Interviewer: The target is a GGDEF domain-containing protein: MGLNGQITVFDRLTGVFTPQYWRLRLAEECSRSERYLHFFSILTLDTLPFILDKGEEQRTEKLSEIALLLRTNVRKTDIIGLMEDGNFALILPETPSEGAEVVVRRLTELLTLMEGPGKPVRMKLALYPRDGSRDIDLIEKLGLPLTGG

The starting minibinder is: SLVEEIEKLMKIVAKYADKKDRKLLKKLEKAVEKVEKNGGNKKDIKELYKLVKKLFKIVIKKDFDEDIRKLFFDLIIDLLSFIKKNSN

Folding the sequences together gives this model.
């Protein structure tokens, strides 16, 4: 468990984790995986292709639809956040590259169905510890915001 | 087989579908049969894909229990796999 409840845990609109809580969970996953010699994956989804042509209300609705898709198509133990740049970030505990590629394929198929062929599905994948052994290294590798702004 | 798995999933999810959505599921079943019968021609594949998109929008919009929604997504994934295997 992270801080004693001083941070907001869930994004109110999408129901996934806030950037602050997601980063806390990543740090914890790095610690846990080092201690127990586990591998895990991080997956990011660039939402810009899906929201660029939409007004503010429609952007919120689209992000909520994507969040539902992600929650329903990953495991309950997988950790989903909506980051400050509008990207989704997913921690896939105990998931090496082969398992992560299965998730990428499933999500890509469903997102392509949702958005149509004219909107590219852009995902990035990083593997602990291959792509970095510290949370900050993995965040930088994926191009995610380091902190609230 | 993939078709048998699709038919099994359609029967399962139909239990949770309203009358309008069950009509869509029946259209999907017929579209799968047509793709099999005619060997996956472009017109039949395009129609099946259109119906799958329609089902997908329903699954996203309606308030299903999470486990039931997952079964619908499993069906959609199998239908997309079927389309891929039968595309010329």
């Amino acid at each position: 468990m992270g801080l004693n409840g001083q941070i907001t845990v869930f994004d109110r609109l999408t129901g996934v984790f806030t950037p602050q809580y997601w980063r806390l969970r990543l740090a914890e996953e790095c610690s846990r995986s080092e201690r127990y010699l586990h591998f895990f994956s991080i997956l990011t989804l660039d939402t810009l292709p899906f929201i660029l042509d939409k007004g503010e209300e429609q952007r919120t609705e689209k992000l909520s639809e994507i969040a539902l898709l992600l929650r329903t198509n990953v495991r309950k133990t997988d950790i989903i956040g909506l980051m400050e740049d509008g990207n989704f970030a997913l921690i896939l505990p105990e998931t090496p590259s082969e398992g992560a590629e299965v998730v990428v394929r499933r999500l890509t198929e469903l997102l392509t169905l949702m958005e149509g062929p004219g909107k590219p599905v852009r995902m990035k994948l990083a593997l602990y510890p291959r792509d970095g052994s510290r949370d900050i290294d993995l965040i930088e590798k994926l191009g995610l915001p380091l902190t609230g702004g | 087989s993939l078709v048998e798995e699709i038919e099994k999933l359609m029967k399962i999810v139909a239990k949770y579908a309203d009358k309008k959505d069950r009509k869509l599921l029946k259209k999907l079943e017929k579209a799968v049969e047509k793709v099999e019968k005619n060997g996956g021609n472009k017109k039949d594949i395009k129609e099946l894909y259109k119906l799958v998109k329609k089902l997908f929008k329903i699954v996203i919009k309606k308030d299903f229990d999470e486990d039931i929604r997952k079964l619908f997504f499993d069906l959609i994934i199998d239908l997309l796999s079927f389309i891929k295997k039968n595309s010329n």

Designer: Every structure and every effect on binding discussed here is a computed prediction, not a measurement.

Interviewer: What does Y49V, in the binder's third helix, do?

Designer: It scores about level with the parent, meaning the best design so far, and is not kept. Binder Y49 rests against target L113, and the shorter valine loses that contact. Elsewhere, binder K84 gains a salt bridge to target E109, while binder F73 leaves target L69. The tyrosine's contact seems dispensable, or else its loss is offset.

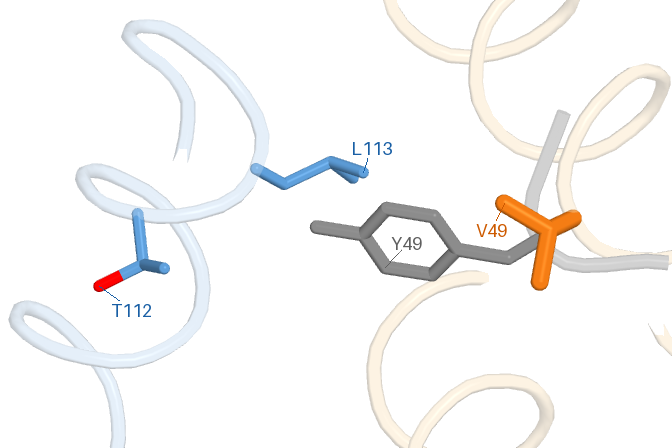
Binder swap Y49V near target T112 and L113, with the old side chain gray, the new one orange and target residues blue. Each close-up shows one of several predicted models, with close polar atoms joined by dashes; the discussion ignores those that don't recur across predictions.

Interviewer: And D18N+Y49R?

Designer: The score is much the same, so the parent stays. Binder position 18 lies in a loop and engages the target with neither residue. Arginine at 49 gives up the contact with target L113, again suggesting that the ring is not essential.

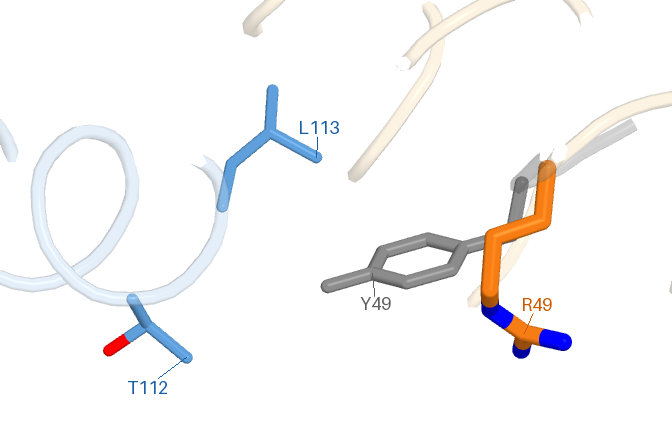
Y49R beside target T112 and L113.

Interviewer: What about a larger ring there, Y49W?

Designer: That scores below the parent and is dropped. The binder cannot be placed reliably on the target, so there are no new contacts to interpret. Since valine and flexible arginine are tolerated, tryptophan's rigid bulk may be the problem.

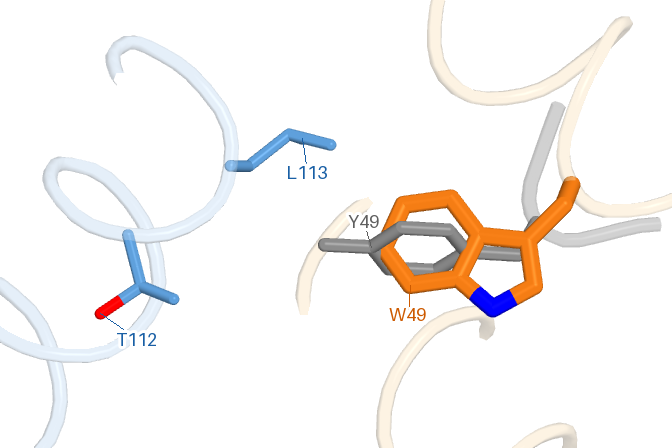
Y49W with target T112 and L113.

Interviewer: How does E66P, in the fourth helix, fare?

Designer: It scores below the parent too. Binder E66 only grazes target R71, T72 and K76, and with proline the arrangement of the complex becomes uncertain. Proline restricts the backbone and lacks an amide hydrogen, so it may disturb this helix.

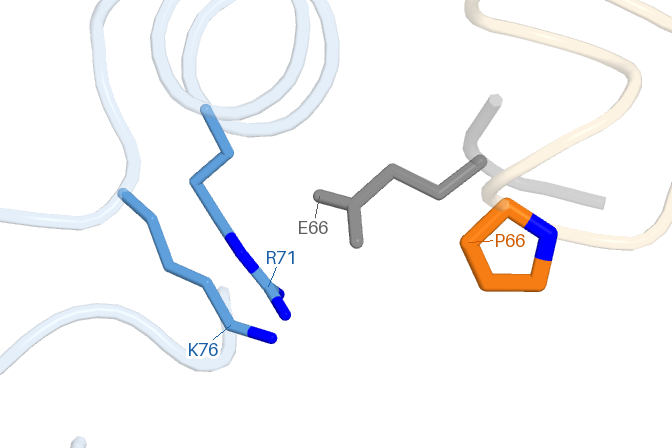
E66P near target R71 and K76.

Interviewer: What happens with V52I+L80E?

Designer: The pair scores below the parent, which is still the starting design. Binder V52, in helix 3, brushes target L113, while binder L80, in helix 4, sits against it. The variant has no trustworthy placement. A charge facing that hydrophobic leucine is plausibly costly, but extra bulk at 52 could also contribute.

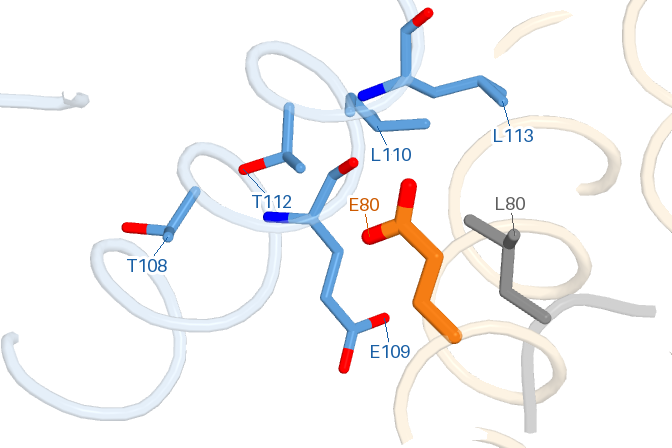
L80E, with the variant laid onto the parent's pose, among target T108, E109, L110, T112 and L113.

Interviewer: And E66H+I77L, both in helix 4?

Designer: This scores far above the parent and replaces it. Where glutamate made only glancing contact, binder H66 hydrogen-bonds to the backbone of target R71. Binder L77 lies against target R106 and L110, as isoleucine did, and binder F73 loses target L69. The new hydrogen bond may help, as may leucine's different branching and greater preference for helices. Neither swap can take the credit alone.

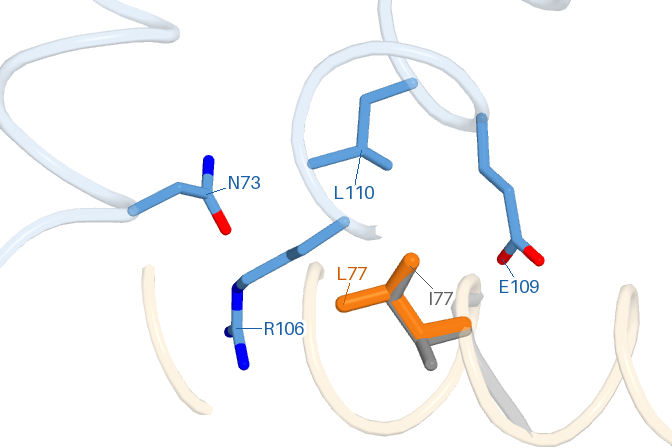
I77L among target N73, R106, E109 and L110.

Interviewer: On that parent, what does F56V do?

Designer: It roughly ties and is not carried forward. In helix 3, binder F56 covers a hydrophobic patch made of target L69, L113 and M114. Valine keeps L113 and M114, while binder I60 and F73 take up target L69. The neighbors appear to compensate for the smaller side chain.

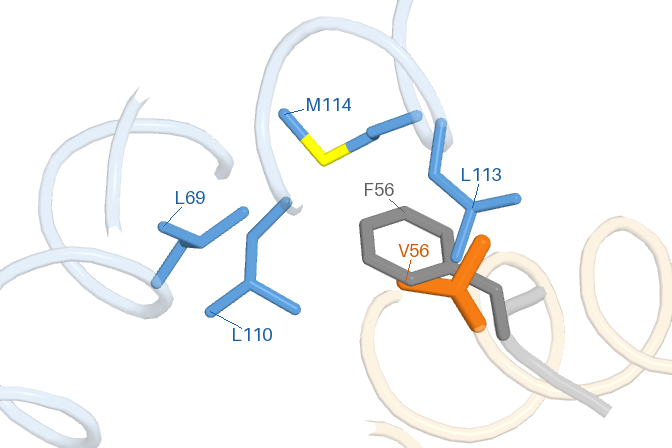
F56V facing target L69, L110, L113 and M114.

Interviewer: What about K70Q, in helix 4?

Designer: It scores below the parent. Binder K70 hardly reaches target T72, whereas glutamine settles against it and hydrogen-bonds to its backbone. Those added contacts don't explain the drop. Losing the positive charge may matter, and the lysine stays.

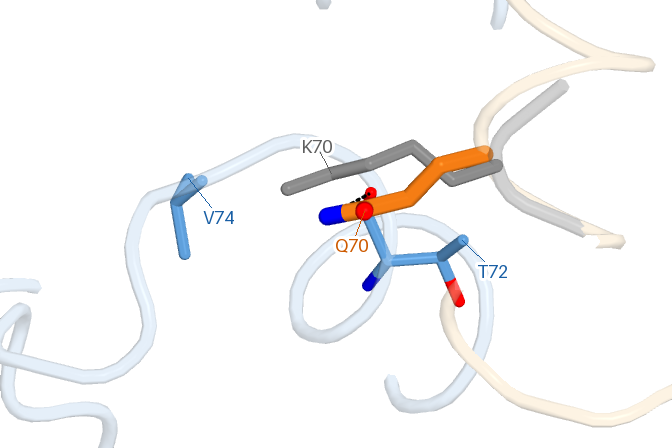
K70Q near target T72 and V74.

Interviewer: And next door, R69L?

Designer: That lands far below the parent and is discarded. The new leucine meets target L68 and T72, just as binder R69 does. Other contacts shift, however: binder I60 gains target L69 and binder H66 gains target T72, while binder F73 loses target L110 and binder L80 loses target L113. The arginine may help seat the binder so that those more distant hydrophobic contacts can form.

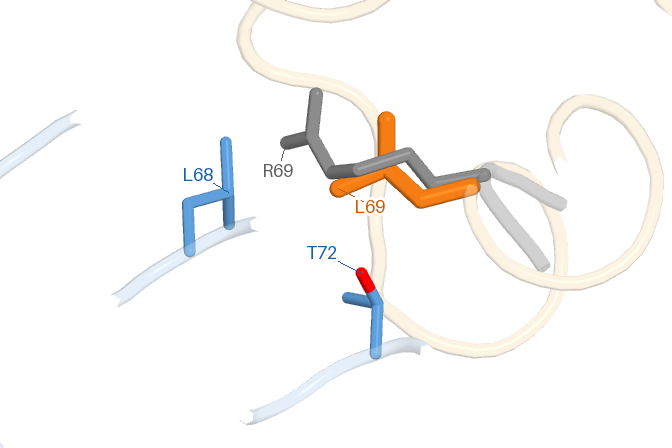
Binder swap R69L beside target L68 and T72.

Interviewer: How does K70R compare?

Designer: It scores above the parent and is carried forward. Binder R70 turns lysine's faint touch on target T72 into close contact and a hydrogen bond to its backbone, despite sitting near the like-charged target R106. Glutamine makes that bond too, so the bond alone cannot be the reason. Arginine may benefit from combining it with length and a positive charge.

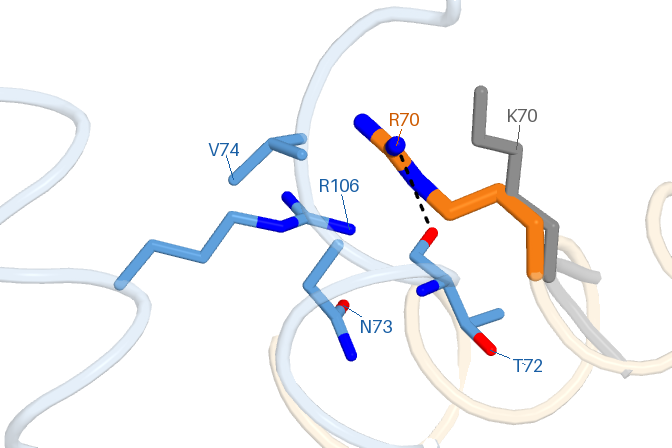
K70R with target T72, N73, V74 and R106.

Interviewer: What comes of V52A+F56L, in helix 3?

Designer: Together they score above the parent and become the new one. Binder A52 skims target L113 as valine did, and binder L56 holds target L113 and M114 but releases L69. Binder F73 picks up that target leucine and binder L80 gains target E109, while the salt bridge from binder D74 to target R106 disappears. Smaller nonpolar side chains may let the helices settle better, though the two swaps' effects cannot be separated.

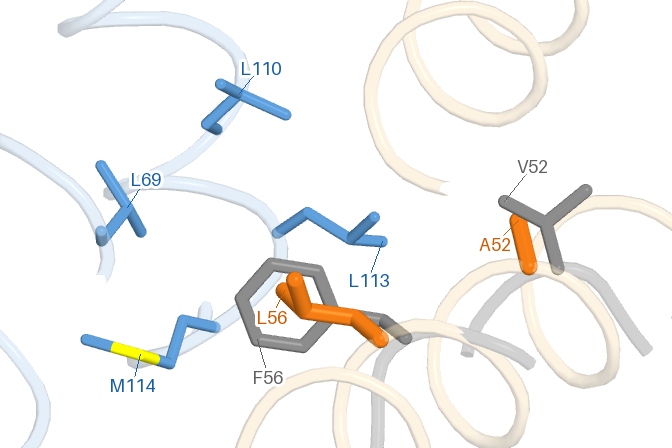
V52A+F56L opposite target L69, L110, L113 and M114.

Interviewer: What does R70L do?

Designer: It scores below the parent, so arginine stays. In this parent, binder R70 hydrogen-bonds to the backbone of target T72 and to target N73, which it also leans against. Leucine offers only nonpolar contact with T72. Binder A52 gains contact with target L113, but that apparently does not repay the lost polar interactions and charge.

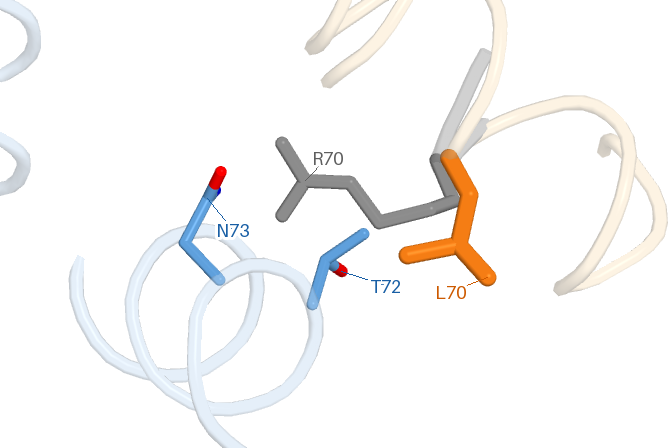
R70L near target T72 and N73.

Interviewer: And R70I+L77G?

Designer: This also comes in below the parent. Binder I70 loses arginine's hydrogen bonds and scarcely reaches target T72, while G77 has no side chain to meet target R106 and L110. Binder H66 slips off target T72, and binder A52 gains target L113. Either swap could be responsible, and glycine may also loosen helix 4.

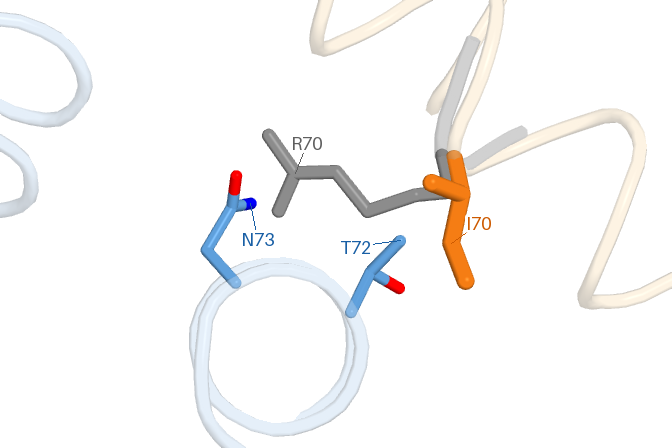
R70I beside target T72 and N73.

Interviewer: How about A52E?

Designer: It scores far below the parent and is set aside. Binder E52 presses against target L113, which alanine only brushes. That puts a carboxylate beside a hydrophobic surface, and the likely cost of stripping away its water would outweigh the closer contact.

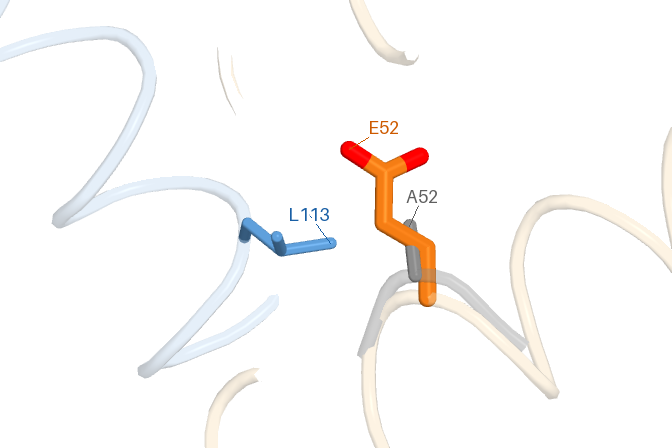
A52E next to target L113.

Interviewer: What is the result of Y49V+I76M?

Designer: The score falls far below the parent's. Binder V49 loses target L113, while binder A52 gains it. In helix 4, binder M76 stays at the fringe of target L110 and L113, like isoleucine before it. These contacts don't account for so large a fall. Y49V alone is neutral in the starting design, which casts suspicion on I76M, perhaps through the binder's own packing, but the parent is different now.

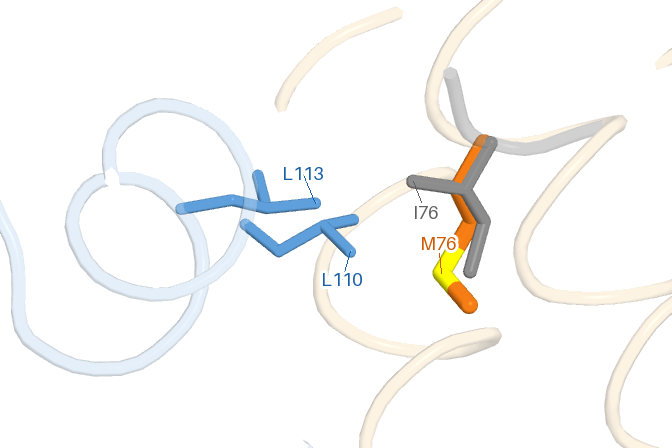
Binder swap I76M near target L110 and L113.

Interviewer: And E36K+Y49R?

Designer: It scores about even with the parent, and neither swap is kept. Binder position 36, in helix 2, makes no lasting contact with the target whichever charge it carries. Binder R49 retains just a light touch on target L113, consistent with tyrosine's fuller contact adding little.

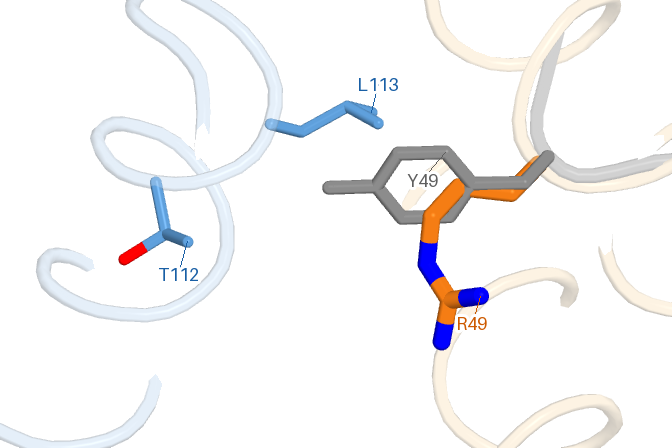
Y49R alongside target T112 and L113.

Interviewer: What does I6V, in the first helix, do?

Designer: It scores above the parent and is kept. Neither residue at binder position 6 engages the target, and the only contact change is that binder H66 no longer rests on target T72. The interface doesn't explain the gain; a subtle adjustment within the binder is one possibility.

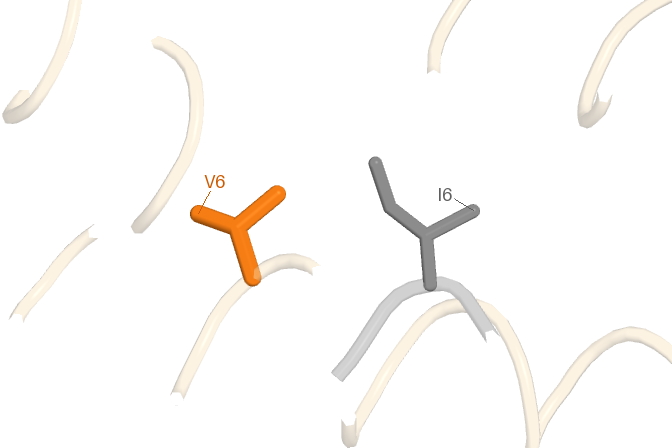
I6V, with the old binder laid onto the new pose and no target residue close enough to be drawn.

Interviewer: Which design is best overall?

Designer: The one carrying I6V+V52A+F56L+E66H+K70R+I77L, which scores far above the start and has a confidently predicted interface: SLVEEVEKLMKIVAKYADKKDRKLLKKLEKAVEKVEKNGGNKKDIKELYKLAKKLLKIVIKKDFDHDIRRLFFDLILDLLSFIKKNSN

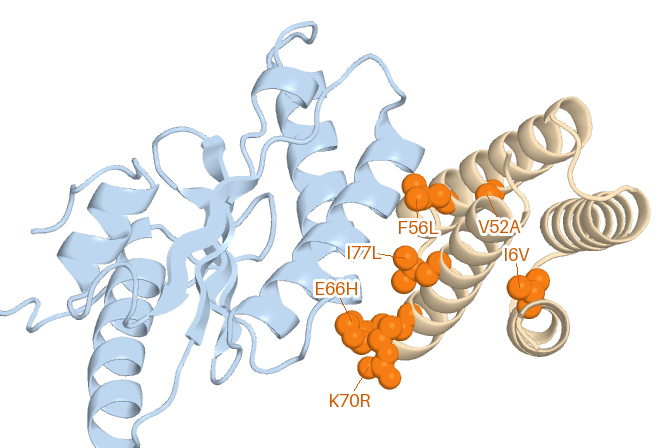
The whole final complex, with the target pale blue, the binder pale orange and the side chains that differ from the start as orange spheres.

Interviewer: So what does this target want from a binder?

Designer: The predictions favor nonpolar cover for target L69, L110, L113 and M114, supplied by binder L56 and I60 in helix 3 and F73, L77 and L80 in helix 4. Binder Y49 and K53 also lie against target L113, though 49 tolerates valine or arginine. Salt bridges flank the patch, from binder K61 to target E61 and E65, and from binder K84 to target E109.

Near target T72, they favor arginine at binder positions 69 and 70, although R70's hydrogen bonds do not persist in the final model. Binder H66 with L77, and A52 with L56, are supported only as pairs, and V6 helps from outside the interface.

They disfavor leucine at binder 69 or 70, glutamine at 70, glutamate at 52, tryptophan at 49 and proline at 66. Glutamate at 80, glycine at 77 and methionine at 76 are suspect, but each appears only alongside another swap. Throughout, the predictions seem to reward chemistry that suits the facing surface more than added contact alone.